Designing a Minibinder for a Response Regulator

The target is a response regulator from Chloroflexota.

Target sequence: MSKARILYIEDNLDNMILVKRILEASGYEVINAETGSEGVSKAEQLKPDLVITDINLPDIDGYEVTQRLKKSSQTASIPVVAMTANVMQQDREKVSQAGCDGYIAKPIDVDSLPDQVEHFIRGNKNVR

Starting binder sequence: PSAEELRAAIAIDQGILKFLQEALARLIRNLKEVINHPERAGLNAEQARAKAKKLTRDINETIQQIEGLIRYIRRLTRELLAQ

In silico complex, binder last:
Amino acid sequence: MSKARILYIEDNLDNMILVKRILEASGYEVINAETGSEGVSKAEQLKPDLVITDINLPDIDGYEVTQRLKKSSQTASIPVVAMTANVMQQDREKVSQAGCDGYIAKPIDVDSLPDQVEHFIRGNKNVR
Amino acid sequence: PSAEELRAAIAIDQGILKFLQEALARLIRNLKEVINHPERAGLNAEQARAKAKKLTRDINETIQQIEGLIRYIRRLTRELLAQ
Repeated sequence: MSKARILYIEDNLDNMILVKRILEASGYEVINAETGSEGVSKAEQLKPDLVITDINLPDIDGYEVTQRLKKSSQTASIPVVAMTANVMQQDREKVSQAGCDGYIAKPIDVDSLPDQVEHFIRGNKNVR
Repeated sequence: PSAEELRAAIAIDQGILKFLQEALARLIRNLKEVINHPERAGLNAEQARAKAKKLTRDINETIQQIEGLIRYIRRLTRELLAQ
């Protein structure tokens, strides 16, 4: 039985290592990308079960990543979750408008992160 | 959770905290180098400014993560001691 595959798009190397350790310890396979464009390319190539994207990326932001993935029939069904420190009302609107399936707040709650990820993977498979 | 499960979680999180504290120290050293001696990294003024901005953002994120993790470890420790 293959592990669920998560593409994590993040340019902060230390955050990448932290999230990868937590999710791999919970049984996920984590694929990383350091730029938005790399993330879009890897999502198209590898068809992960979930994309987690930071909003602040060096080339295109996470909203643009989401829009590109949702526009392509090859990747539109993959749930995309924004990881953001900004939880103000205006930013939640941007998350929804980009087509994100949800968000994960920074700083990361190391206790709840695996459950949050499981929710997005299972919820999108079983919910209209 | 059991006392054994709480002890294991605390130990894992303490290891993560040490990782983050080491990362923070490294980021601060890198920022000082970029500000004070950009020529050693081969950076012009514009490149140094951009790199310092990214390092400052990364430092702020790391501090926030450390603070959140410390609060979490304290909650786990209180739960363990209540058993």

Every complex described here is a computed model, and every binding outcome is a prediction rather than a measurement.

1. Here K to I at position 54 with E to L at position 61 sharply lowers predicted binding. On the starting binder's second helix, K54 forms a salt bridge with target D11, while E61 forms one with target K106 and hydrogen bonds to target N12 and N15. Hydrophobic side chains cannot make these interactions, a likely reason for the drop, although the mutant cannot be placed reliably on the target. The starting design remains the running best.

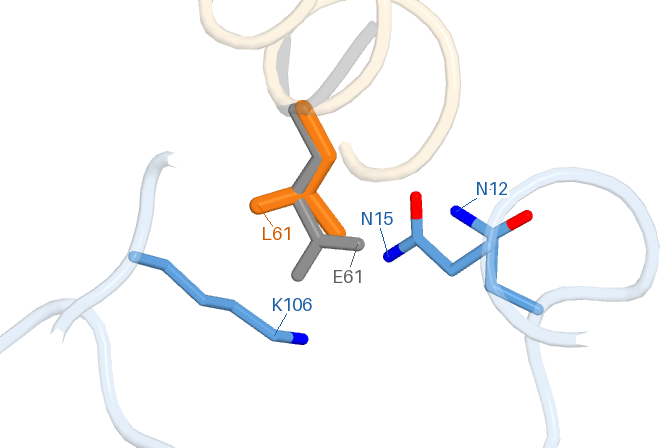
E to L at position 61, overlaid on the earlier design's pose, with the old side chain gray, the new one orange and target N12, N15 and K106 blue. In every panel, a dashed line is a polar contact in that particular model; some don't hold up in repeat predictions, and the text doesn't count them.

2. The predicted affinity of the mutant with I to F at position 12 and D to W at position 58 comes out far ahead of the running best. On the first helix, I12 has no lasting contact, whereas F12 rests against target A25. On the second, D58 meets target N12, while the broad ring of W58 covers target D11 too. Binder R57 also reaches target N56, though binder E61 loses its hydrogen bonds. Added packing and less negative charge near target D11 may both help. Both substitutions are carried forward.

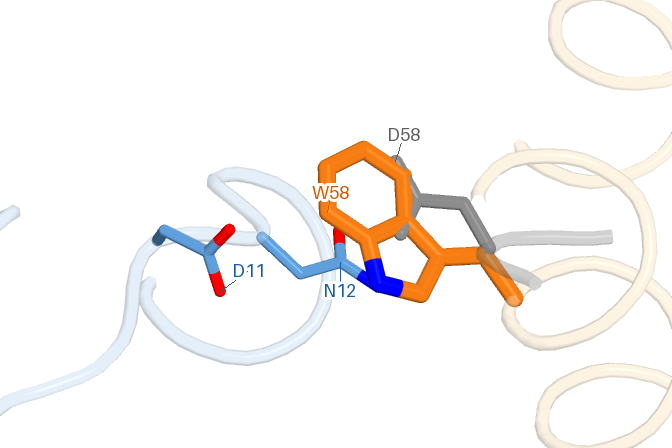
D to W at position 58, with target D11 and N12.

3. In silico, affinity declines steeply with E to Q at position 61 and Q to W at position 65. In the running best, binder E61 pairs with target K106, and binder Q65 nestles against target L18, P107 and I108, hydrogen bonding to the I108 backbone. The mutant's binding geometry is uncertain, but a lost charge and a bulky ring in place of an amide are both plausible costs.

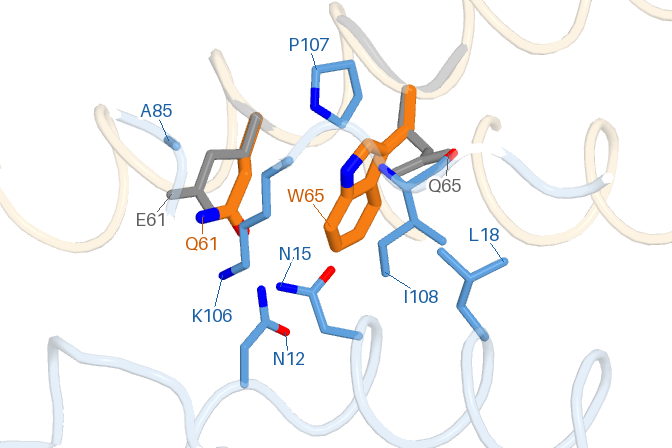
Q to W at position 65 and E to Q at position 61, overlaid on the earlier design's pose, with target N12, N15, L18, A85, K106, P107 and I108.

4. Against the target, the form with W to N at position 58 and Q to E at position 64 is predicted to perform far worse than the running best. Binder N58 only grazes target N12, giving up the ring's coverage of that loop, and binder E64 loses most of the glutamine's contact with target P107. The salt bridge from binder K54 to target D11 returns, but apparently cannot make up for the lost packing.

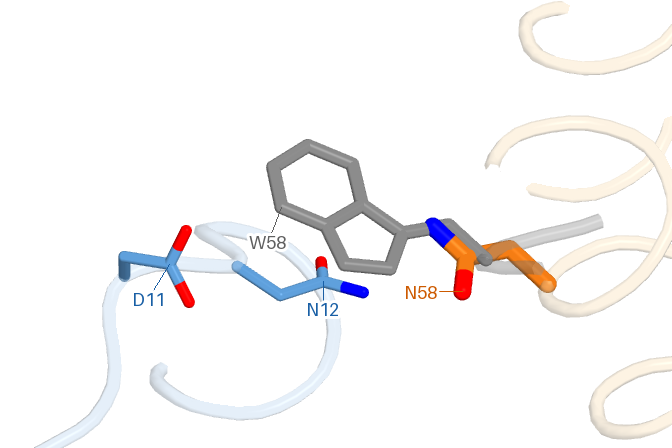
W to N at position 58, with target D11 and N12.

5. In the mutant with A to H at position 23 and L to N at position 27, the binder's modelled hold is much weaker. Both sites lie on the first helix, facing target D14. H23 keeps alanine's contact with D14, adds a hydrogen bond to it and reaches target L13, while position 27 stays peripheral. However, binder R26 loses its salt bridge to D14, and binder F19 loses packing against target D14 and R21. The larger histidine may make its contacts at its neighbours' expense.

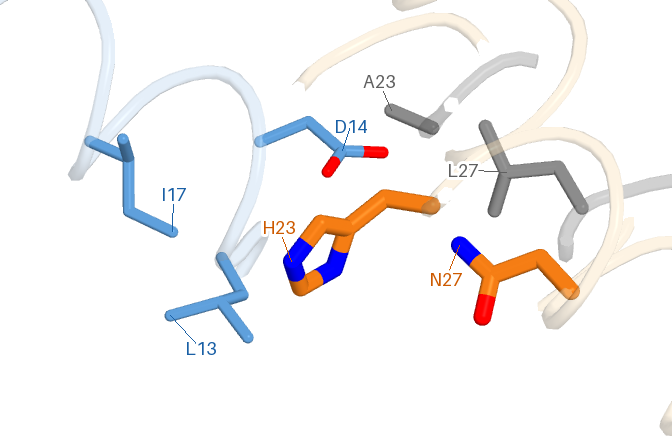
A to H at position 23 and L to N at position 27, with target L13, D14 and I17.

6. As long as I to G at position 16 is included, the binder is expected to underperform the running best. On the first helix, I16 lies against target L18, whereas G16 only brushes target R21. Binder F12 gains contact with R21 as binder F19 loses it. Glycine removes hydrophobic surface and tends to loosen a helix, and either effect could explain the decline.

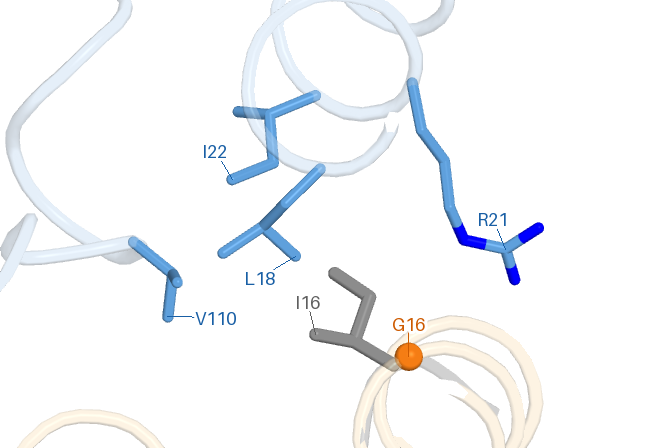
I to G at position 16, with target L18, R21, I22 and V110.

7. Here F to M at position 12 with E to Y at position 61 greatly lowers predicted binding. The binder gives up the ring that meets target A25 and the carboxylate that pairs with target K106, and no dependable arrangement of the complex emerges. As in mutants 1 and 3, the lost charge at position 61 is a suspect, but a second substitution clouds each comparison.

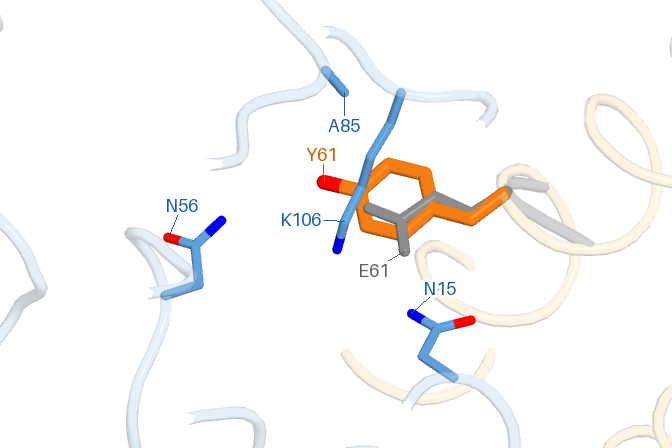
E to Y at position 61, overlaid on the earlier design's pose, with target N15, N56, A85 and K106.

8. The computed affinity of the mutant with G to E at position 15 and F to Q at position 19 comes out far behind the running best. Binder G15 hardly reaches target R21, but binder F19 spreads across D14, I17 and R21 on the target's helix. Glutamine is probably a poor replacement for that flat nonpolar surface, though the mutant's placement is too uncertain to show what either new residue does.

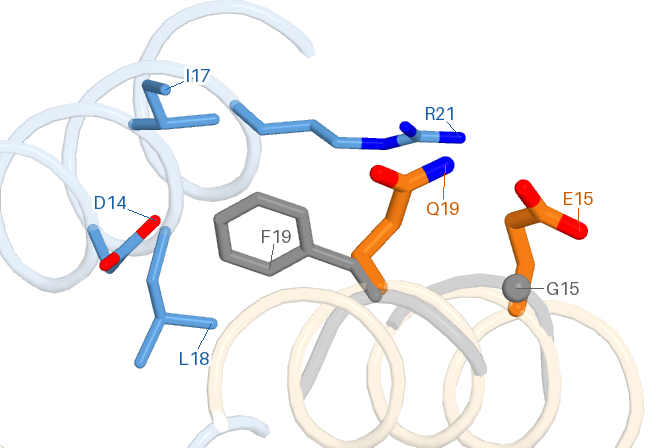
F to Q at position 19 and G to E at position 15, with target D14, I17, L18 and R21.

9. In silico, affinity improves over the running best with G to D at position 15 and L to Q at position 27. Binder L27 only skims target D14, whereas Q27 hydrogen bonds to it, perhaps because glutamine reaches farther than the asparagine of mutant 5. Binder D15, like the glycine, has little contact with target R21, although their opposite charges may help. Both substitutions join the running best.

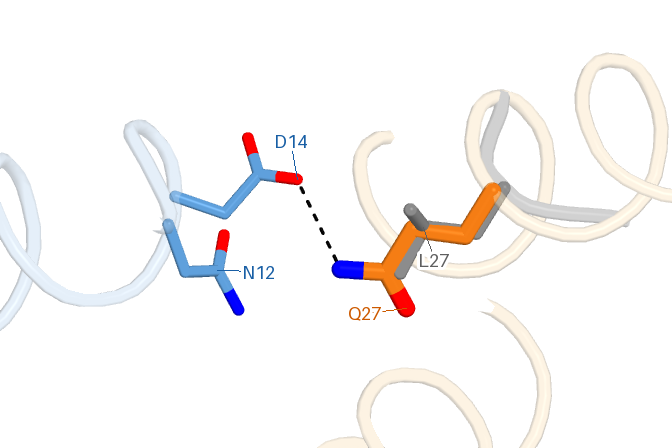
L to Q at position 27, with target N12 and D14.

10. Against the target, the form with L to I at position 69 is predicted to perform on a par with the running best. Either side chain reaches from the second helix to target V110, suggesting that this hydrophobic contact tolerates different branching. Binder I16 also regains contact with target L18, to no evident benefit. The binder keeps L69.

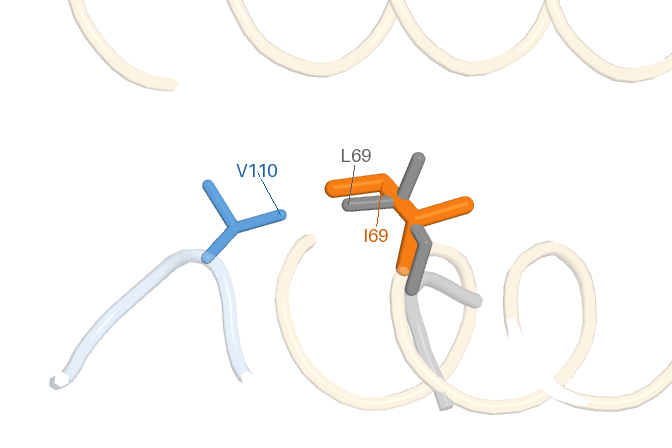
L to I at position 69, with target V110.

11. In the mutant with R to N at position 57, the binder's modelled hold is essentially unchanged. The long arginine on the second helix leans on target N56, while the shorter asparagine finds no consistent partner. That contact therefore seems to contribute little. The running best retains R57.

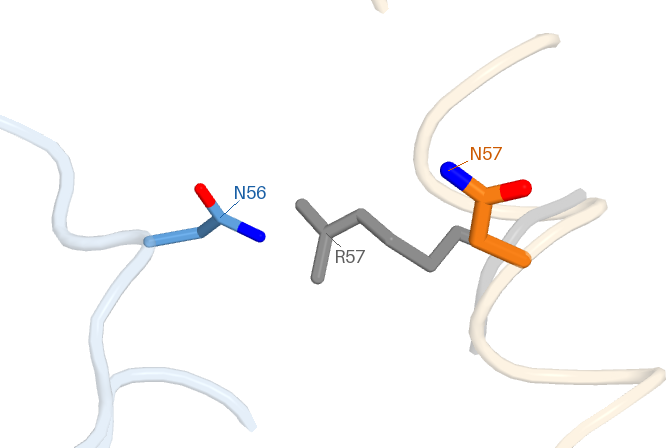
R to N at position 57, with target N56.

12. With W to T at position 58 included, the binder is expected to underperform the running best. Tryptophan covers target D11 and N12, but threonine scarcely reaches N12, and binder R57 slips away from target N56. New contacts from binder I16 to target L18 and R21 do not appear to compensate. This lone substitution supports the inference that the loop favors a large side chain at position 58.

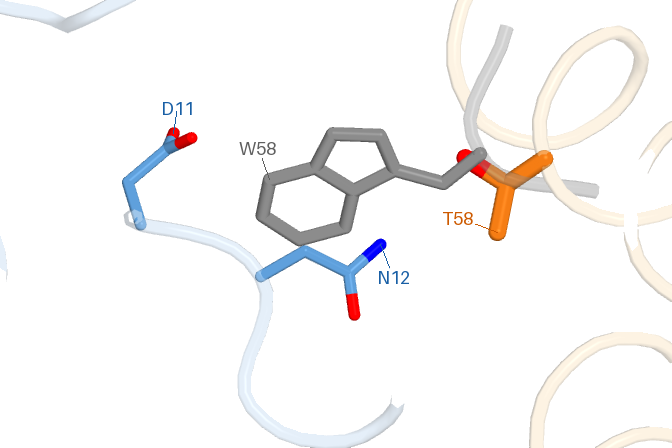
W to T at position 58, with target D11 and N12.

13. Here A to G at position 23 with Q to M at position 64 lowers predicted binding by a wide margin. Binder M64 sits against target P107 as the glutamine does, while G23 loses most of alanine's contact with target D14. The missing methyl group or a more flexible first helix could be responsible, but a cost from methionine cannot be excluded.

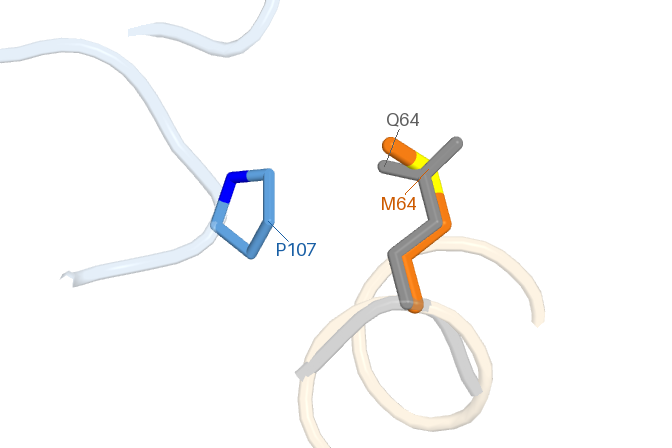
Q to M at position 64, with target P107.

14. The predicted affinity of the mutant with Q to G at position 64, set against the running best, comes out ahead. Glycine gives up most of the contact with target P107, so local packing does not explain the gain. Elsewhere, binder D15 forms a salt bridge with target R21, binder L20 meets target L18, and binder E61 hydrogen bonds to target N15. Removing the side chain may let the helices settle more favorably. G64 is carried forward.

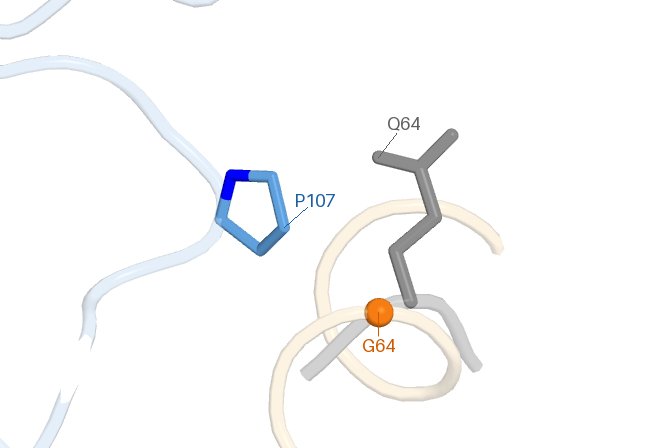
Q to G at position 64, with target P107.

15. In silico, affinity falls far below the running best with Q to Y at position 65. Tyrosine still contacts target L18, P107 and I108, but lacks the glutamine's hydrogen bonds to target N15 and the I108 backbone. Binder F19 also parts from target R21. Packing alone seems insufficient here, where an amide can both donate and accept hydrogen bonds.

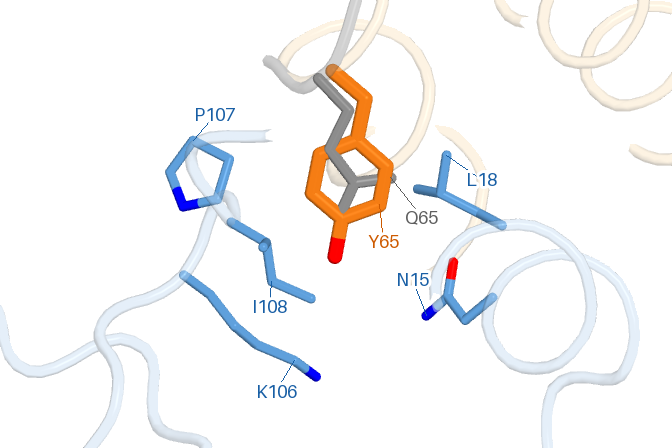
Q to Y at position 65, with target N15, L18, K106, P107 and I108.

16. Against the target, the form with F to Y at position 12 and Q to K at position 65 is predicted to perform far worse than the running best. Binder Y12 trades firm contact with target A25 for glancing contact with I22 and A25. Binder K65 keeps the hydrogen bond to target N15, but loses the bond to the I108 backbone and the packing against P107. The salt bridge from binder R75 to target D111 also disappears. The missing backbone bond, shared with mutant 15, is one likely contributor.

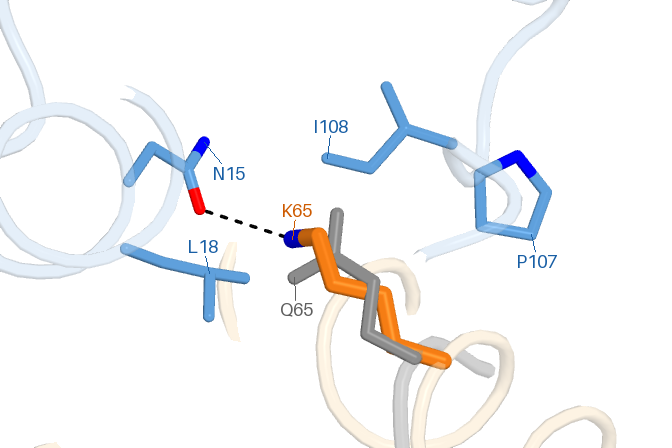
Q to K at position 65, with target N15, L18, P107 and I108.

17. In the mutant with R to Q at position 26, the binder's computed hold is about the same. R26 on the first helix forms a salt bridge with target D14, while Q26 makes no persistent contact. The bridge may add little because pairing charges also costs them contact with water. The running best keeps R26.

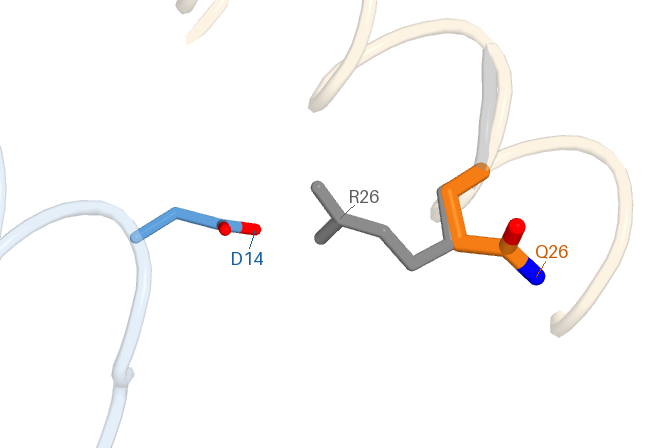
R to Q at position 26, with target D14.

The best design overall is mutant 14, which is predicted to bind far better than the start. It carries I to F at position 12, G to D at 15, L to Q at 27, D to W at 58 and Q to G at 64.

Final binder sequence: PSAEELRAAIAFDQDILKFLQEALARQIRNLKEVINHPERAGLNAEQARAKAKKLTRWINETIGQIEGLIRYIRRLTRELLAQ

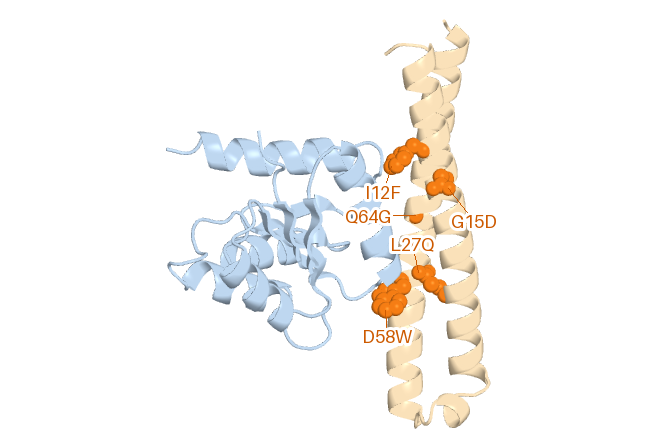
The whole final complex, with the target pale blue, the binder pale orange and the side chains that differ from the start as orange spheres.

On the binder's second helix, the predictions favor a large aromatic at position 58 over target D11 and N12, glycine at 64 beside target P107, and glutamine at 65 to bond with target N15 and the I108 backbone. On the first helix, they favor a hydrophobic side chain at 16, which ends up against target V110. Single substitutions support each of these choices.

Paired substitutions point less firmly to glutamate at 61 for target K106, phenylalanines at 12 and 19 along the target's helix, aspartate at 15 opposite target R21, and alanine at 23 with glutamine at 27 beside target D14. Binder positions 26, 57 and 69 tolerate the replacements tried. The predictions argue against small residues at 58, glycine at 16 and aromatics or lysine at 65, and more tentatively against removing the charge at 61, losing the ring at 19 or changing the size of the residue at 23.